# Minibinder design against a bacterial flavin reductase-like protein

The starting design is a helical minibinder of 85 residues that lies against a bacterial flavin reductase-like domain-containing protein, mainly through its first two helices.

Target sequence: MNEQAEAAKKTTLRTIPYGLYVLGVKDGDQINAGTVNWVTQTAFAPPLVAIGVKKDSGLYASLKNSGTCALSFLESGQKDVAFAFFKPTTVEGNTVNGQAFETYETGAPVITSAPAWIEAKVVGEVDTGDHSCVVVEVTNAATKREFTLLTLDEVGVKYGG

Starting design: SRQEEIEEMIEVVINRYEEYGGSDIYEYMIMINFVMKKLHLTKEEFKKEVKKYLKKKGFSKEEQKKLMEFIKEVLKEIEELEKLQ

Backbone model:
Amino acid sequence: MNEQAEAAKKTTLRTIPYGLYVLGVKDGDQINAGTVNWVTQTAFAPPLVAIGVKKDSGLYASLKNSGTCALSFLESGQKDVAFAFFKPTTVEGNTVNGQAFETYETGAPVITSAPAWIEAKVVGEVDTGDHSCVVVEVTNAATKREFTLLTLDEVGVKYGG
Amino acid sequence: SRQEEIEEMIEVVINRYEEYGGSDIYEYMIMINFVMKKLHLTKEEFKKEVKKYLKKKGFSKEEQKKLMEFIKEVLKEIEELEKLQ
Repeated sequence: MNEQAEAAKKTTLRTIPYGLYVLGVKDGDQINAGTVNWVTQTAFAPPLVAIGVKKDSGLYASLKNSGTCALSFLESGQKDVAFAFFKPTTVEGNTVNGQAFETYETGAPVITSAPAWIEAKVVGEVDTGDHSCVVVEVTNAATKREFTLLTLDEVGVKYGG
Repeated sequence: SRQEEIEEMIEVVINRYEEYGGSDIYEYMIMINFVMKKLHLTKEEFKKEVKKYLKKKGFSKEEQKKLMEFIKEVLKEIEELEKLQ
């Protein structure tokens, strides 16, 4: 790819808007959780969501082993929650990385302060890059309140290229 | 204390770099921009605090140089985004 096309790729891909989420996984007796932003719905029937997950992460390894997950949707103003899940996962009682969590059908952690969440099962992936594009089928969900999703625009950064 | 809070947040950034390296610069843009805004640090103050943290934790001179070069790269990308706003 020439320099002009490389610059255009970076500029163009940065325009894709993203939210911020916490992906949680129960892997045997262990809990893993990490902040993700590469999330989009890709189908209605069955309801499919694609999630980009770093392949060299414990979170990805746990997701592959478990085959299920939870995705907590963060709202405007929850940058502190997003930041907490850039840390290695530590569980103390009913908190993960200092954040209260609950569990439902999968056992994966759902961040209690989040206004909405889904649980899902892995149905496929494209793993040819540094992140795997993991496709999950939604199996459970809740919306606790109306909310404005926390976005990268609110954080003041772009992602992509 | 404020100094402890600064160190804790910088530790999150550095620990992430130690675990995954710097290939995904965009995660660091998210984290560092958040840290600077949360703690009301300028880019220069943030760099100073990172240098202080690395010395306190006993990183080698080579490690410090590599990490500071990466931090500067991230801050440059943040600055470029600020010019578009």

Binder helices 1 and 2 gather around the target's Phe83 and Phe86, and helix 2 also meets the target's tail at Val157 and Tyr159. The binder's Asp24 and Glu27 form salt bridges with target Lys54, and its Lys38 pairs with target Asp80. All structures and binding outcomes here are computed predictions, not measurements.

Each mutant is made from, and compared with, the working design, meaning the best one so far. Swaps always refer to binder residues.

Mutant 1. Glutamine in place of Tyr26, phenylalanine in place of Ile30, valine in place of Met31 and asparagine in place of Lys38 are together predicted to diminish binding. Val31 loses methionine's contact with target Phe83 and Phe86, the salt bridge to target Asp80 disappears, and the binder shifts. These losses may outweigh the new contacts with target Tyr159 and Lys87.

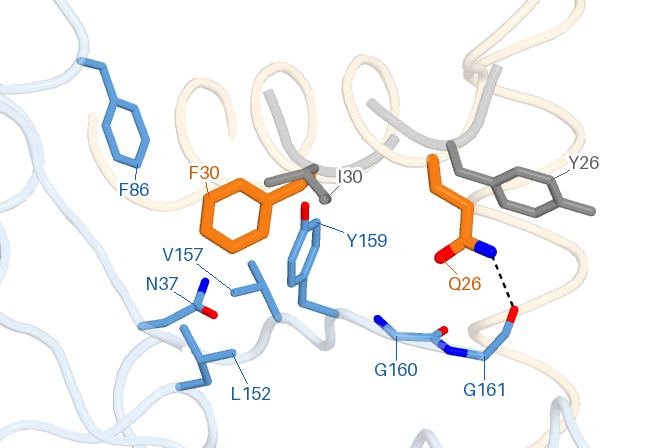
Phenylalanine in place of Ile30 and glutamine in place of Tyr26, with the old binder overlaid on the new pose, old side chains gray, new ones orange, and target residues including Phe86 and Tyr159 blue. Only one of the repeated predictions is pictured each time, with dashes for its possible hydrogen bonds; some don't hold up in repeat predictions, and the text doesn't count them.

Mutant 2. With asparagine in place of Asp24, predicted affinity falls. This loop residue keeps its hydrogen bond to target Tyr159 but loses its packing there and its salt bridge to target Lys54. The side chains are similar in size, so the missing charge is a plausible cause in this setting.

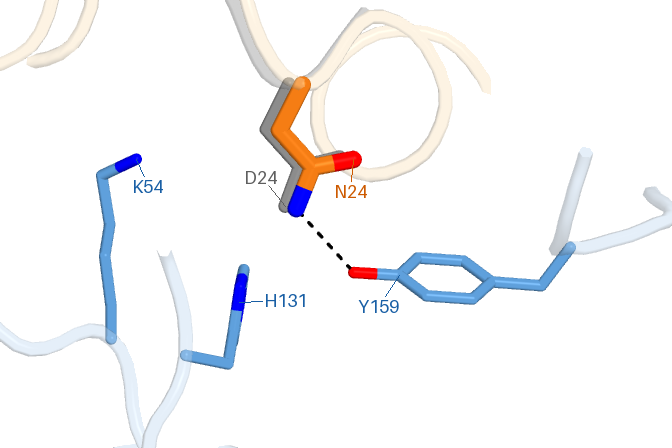
Asparagine in place of Asp24, near target Lys54, His131 and Tyr159.

Mutant 3. Asparagine in place of Tyr20 comes out far behind in the prediction. The helix 1 tyrosine rests against target Lys54, Asp56 and Ser57, and without it the binder cannot be placed reliably. A small amide probably cannot cover the same surface as the ring.

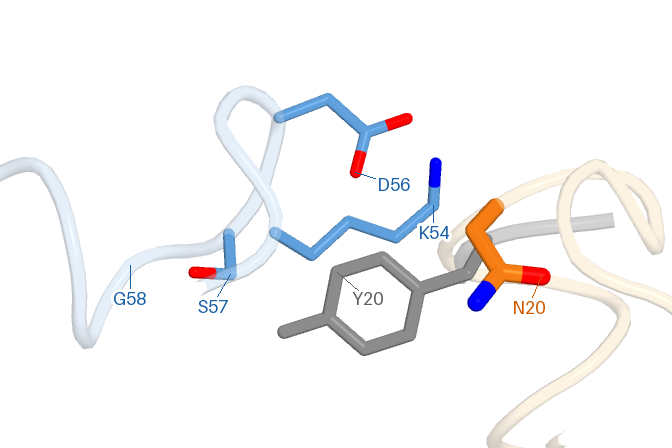
Asparagine in place of Tyr20, beside target Lys54, Asp56 and Ser57.

Mutant 4. Arginine in place of Val12 and glutamine in place of Tyr20 are predicted to be strongly deleterious, and no dependable complex emerges. Val12 sits among target Phe83, Phe86 and Lys87, where a long positive side chain seems ill suited, but losing Tyr20 could suffice to explain the result.

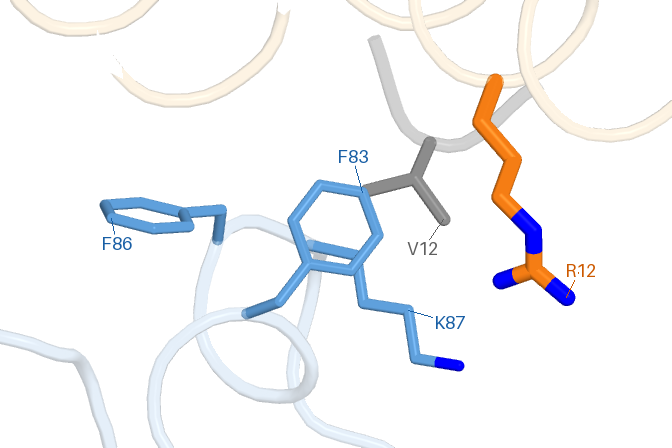
Arginine in place of Val12, with target Phe83, Phe86 and Lys87.

Mutant 5. With methionine in place of Val35, the design is predicted to bind far more weakly. The compact valine on helix 2 touches target Phe83. A longer side chain may crowd that ring, although the mutant's placement is too uncertain to show it.

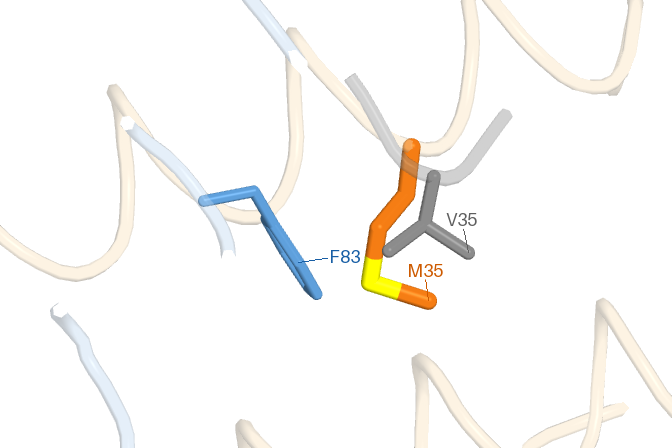
Methionine in place of Val35, beside target Phe83.

Mutant 6. Isoleucine in place of Val12 is predicted to diminish binding. It still meets target Phe83 and Lys87 but loses Phe86, suggesting that even one extra carbon disturbs the fit of helix 1.

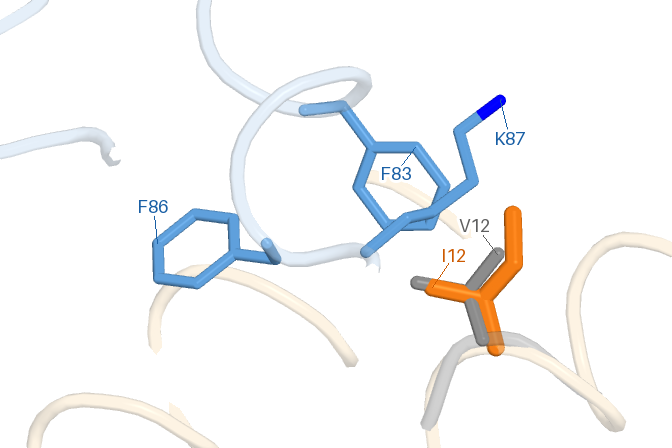
Isoleucine in place of Val12, near target Phe83, Phe86 and Lys87.

Mutant 7. Tyrosine in place of Phe34 is predicted to boost binding. The helix 2 ring still lies against target Lys79, Asp80 and Phe83, and its hydroxyl adds a hydrogen bond to Asp80. Gaining a polar partner at no cost in packing likely explains the benefit. This becomes the working design.

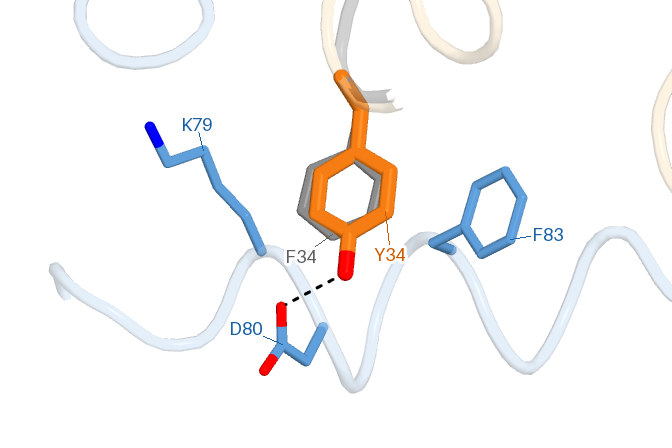
Tyrosine in place of Phe34, with target Lys79, Asp80 and Phe83.

Mutant 8. With arginine in place of Glu19, lysine in place of Glu27, phenylalanine in place of Met29 and glutamine in place of Lys38, predicted affinity falls sharply. The binding arrangement is unresolved. The swaps remove salt-bridge partners of target Lys54 and Asp80, and the new lysine may repel Lys54, but no single swap can be blamed.

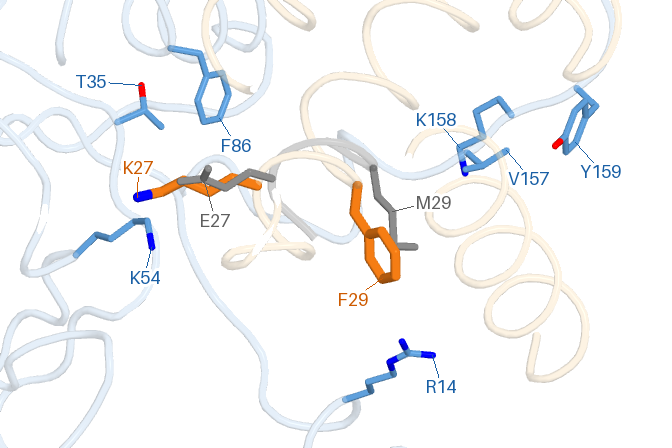
Lysine in place of Glu27 and phenylalanine in place of Met29, near target Lys54, Phe86 and Val157.

Mutant 9. Asparagine in place of Tyr20 and valine in place of Ile30 come out far behind in the prediction. Asn20 makes no lasting contact, the shorter Val30 loses target Leu152 and Tyr159, and the salt bridges to target Lys54 break. Given mutant 3, the missing tyrosine could account for much of this.

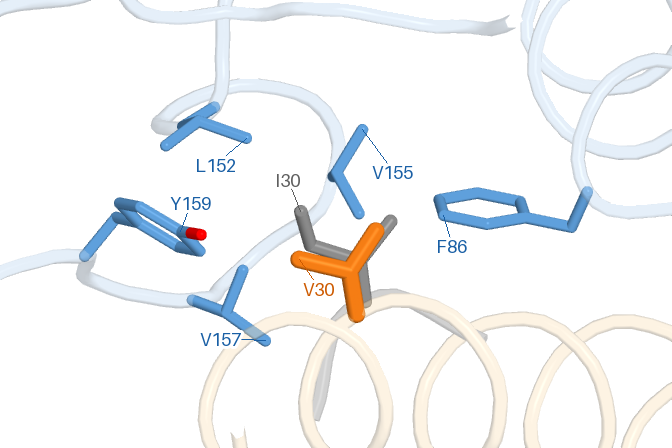
Valine in place of Ile30, among target Phe86, Leu152, Val157 and Tyr159.

Mutant 10. Serine in place of Glu27 is predicted to diminish binding greatly. The helix 2 glutamate pairs with target Lys54 and leans on Phe86, whereas serine only grazes target Phe86 and Tyr159. Binder Asp24 also loses its salt bridge. Serine gives up bulk as well as charge, and either may matter.

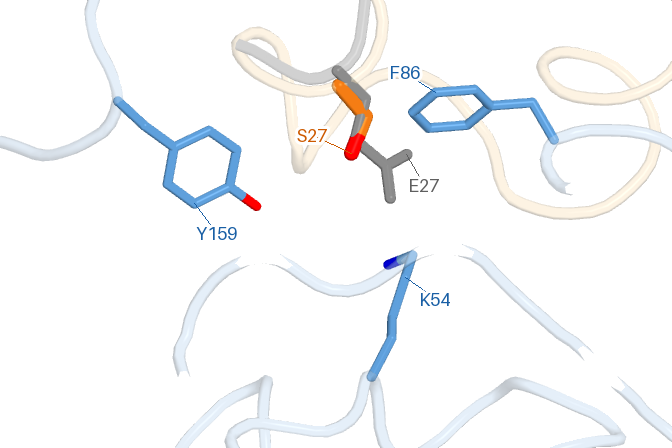
Serine in place of Glu27, with target Lys54, Phe86 and Tyr159.

Mutant 11. With arginine in place of Glu19 and lysine in place of Asn33, predicted affinity rises. Glu19 on helix 1 hardly reaches target Pro88, while the longer arginine rests on it and hydrogen-bonds to the backbone of target Phe86. Lys33 trades a backbone hydrogen bond with target Val155 for contact with Gly156. The arginine's reach may help, but the effects are not separated. Both swaps enter the working design.

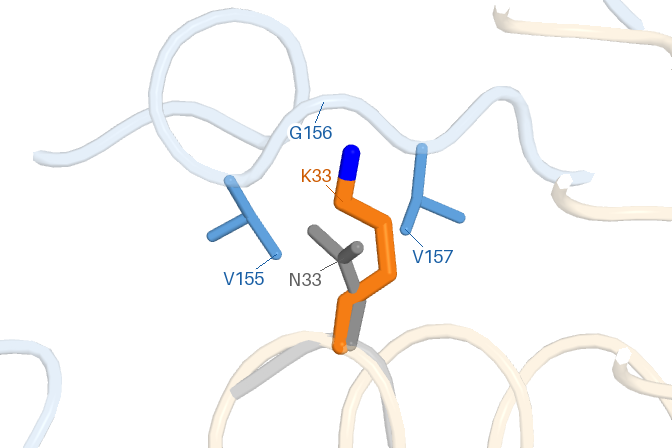
Lysine in place of Asn33, beside target Val155, Gly156 and Val157.

Mutant 12. Tyrosine in place of Arg16, glutamine in place of Tyr26, leucine in place of Glu27 and asparagine in place of Leu81 are together predicted to be beneficial. Tyr16 and Leu27 lie against target Phe86, and Arg16's positive charge no longer sits near target Lys54. Gln26 keeps the hydrogen bond to the backbone of target Gly160, while Asn81 on helix 4 makes little contact. Less repulsion and a more nonpolar setting for Phe86 may outweigh the lost salt bridges to target Lys54 and Lys10. All four swaps are carried forward.

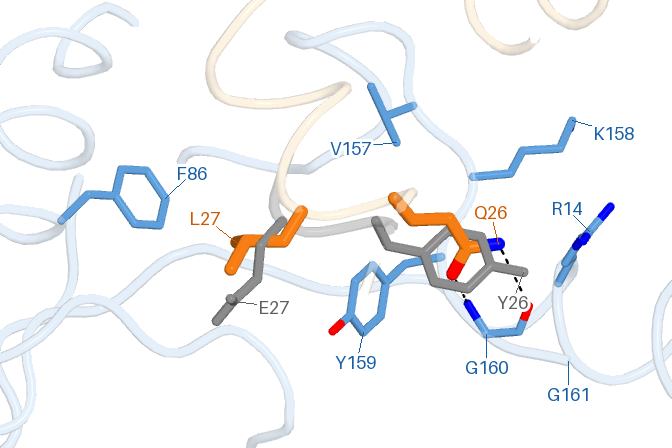
Glutamine in place of Tyr26 and leucine in place of Glu27, near target Phe86, Tyr159 and Gly160.

Mutant 13. Isoleucine in place of Arg19 and glutamate in place of Leu27 come out behind in the prediction. The salt bridges to target Lys54 return, but target Phe86 loses the arginine's hydrogen bond and the leucine's packing, and binder Asp24 lets go of target Tyr159. The restored charge pairs apparently do not compensate.

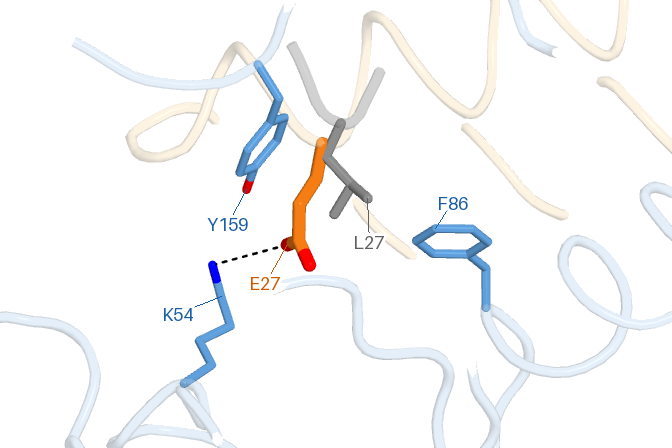
Glutamate in place of Leu27, with target Lys54, Phe86 and Tyr159.

Mutant 14. With tryptophan in place of Asp24 and leucine in place of Gln26, the design is predicted to bind much more weakly and finds no clear position. The original residues hydrogen-bond to target Tyr159 and Gly160. Disrupting those bonds or forcing a bulky ring into the loop could be responsible.

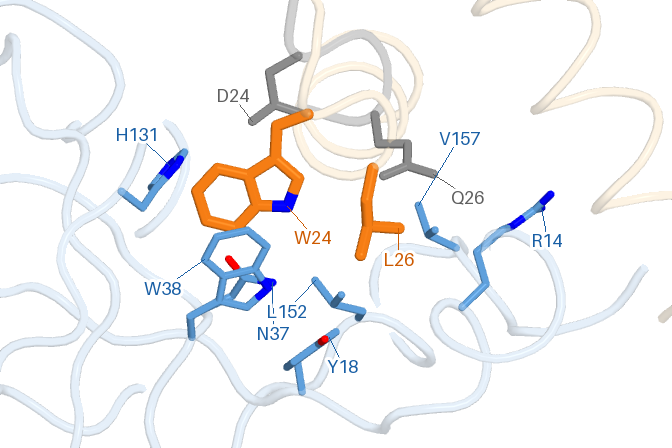
Tryptophan in place of Asp24 and leucine in place of Gln26, with target Arg14, Trp38, His131 and Val157.

Mutant 15. Tyrosine in place of Met9 and tyrosine in place of Gln26 are together predicted to be neutral. Tyr9 meets target Phe83 as methionine does, and Tyr26 retains the contacts with target Tyr159 and Gly160. Contacts gained elsewhere bring no evident advantage, and the working design stays unchanged.

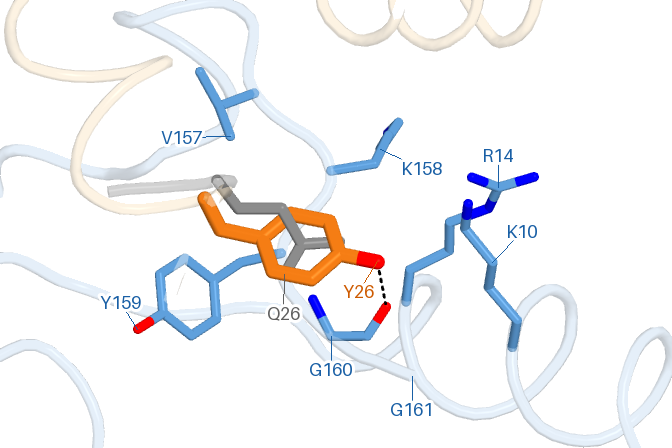
Tyrosine in place of Gln26, beside target Tyr159, Gly160 and Gly161.

Mutant 16. With phenylalanine in place of Val35, predicted affinity falls steeply. The larger ring only brushes target Phe83, binder Met9 and Val12 lose that residue, and binder Tyr16 loses target Phe86. Taken with mutant 5, this suggests that bulk here unsettles the neighboring packing.

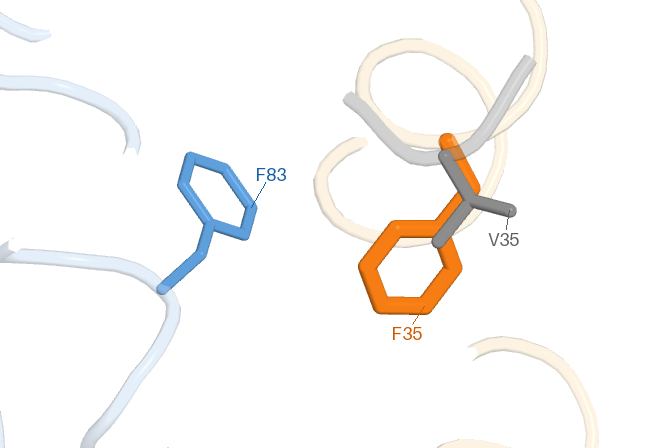
Phenylalanine in place of Val35, near target Phe83.

Mutant 17. Arginine in place of Asp24 and glutamate in place of Tyr34 are predicted to be highly deleterious, leaving no trustworthy model of the complex. Each could bring like charges together, arginine near target Lys54 and glutamate near target Asp80. The ring that lies against target Phe83 is also gone.

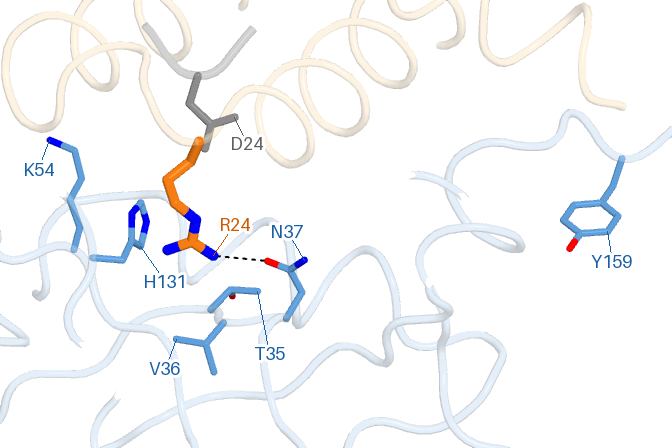
Arginine in place of Asp24, with target Lys54, His131 and Tyr159.

The best design overall is mutant 12, which is predicted to bind far more tightly than the start and has a confidently modelled interface. Its new residues are Tyr16, Arg19, Gln26, Leu27, Lys33, Tyr34 and Asn81.

Final design: SRQEEIEEMIEVVINYYERYGGSDIQLYMIMIKYVMKKLHLTKEEFKKEVKKYLKKKGFSKEEQKKLMEFIKEVLKEIEENEKLQ

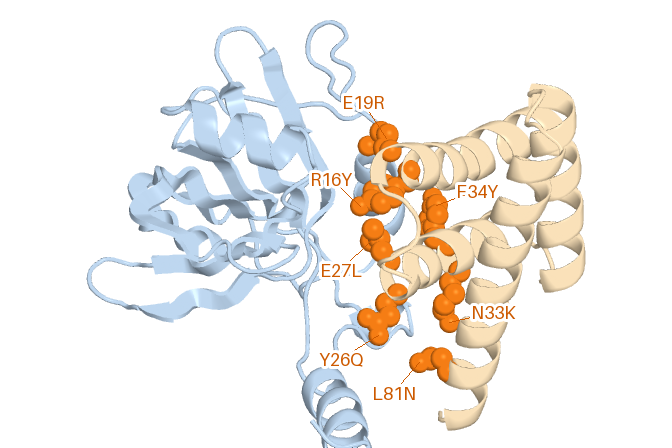
The final complex, with the target pale blue, the binder pale orange and side chains that differ from the start as orange spheres.

Against this target, the predictions favor a close, largely nonpolar fit around its Phe83 and Phe86, supplied by compact valines at binder positions 12 and 35 alongside Ile30 and Met31. Binder Tyr16 and Leu27 suit this patch too, though their support comes from combined swaps. At the edges, the predictions favor tyrosine at position 20 against target Lys54 and Asp56, tyrosine at 34 bonding to target Asp80, aspartate at 24 beside target Tyr159, and probably arginine at 19 reaching the target backbone. Binder positions 9 and 26 appear more tolerant.

The predictions argue against enlarging binder residues 12 or 35, replacing the ring at 20 with an amide, shrinking 27 to serine or removing the acid at 24. Like charges near target Lys54 or Asp80 also look risky, while salt bridges to Lys54 appear expendable when the surrounding packing is good.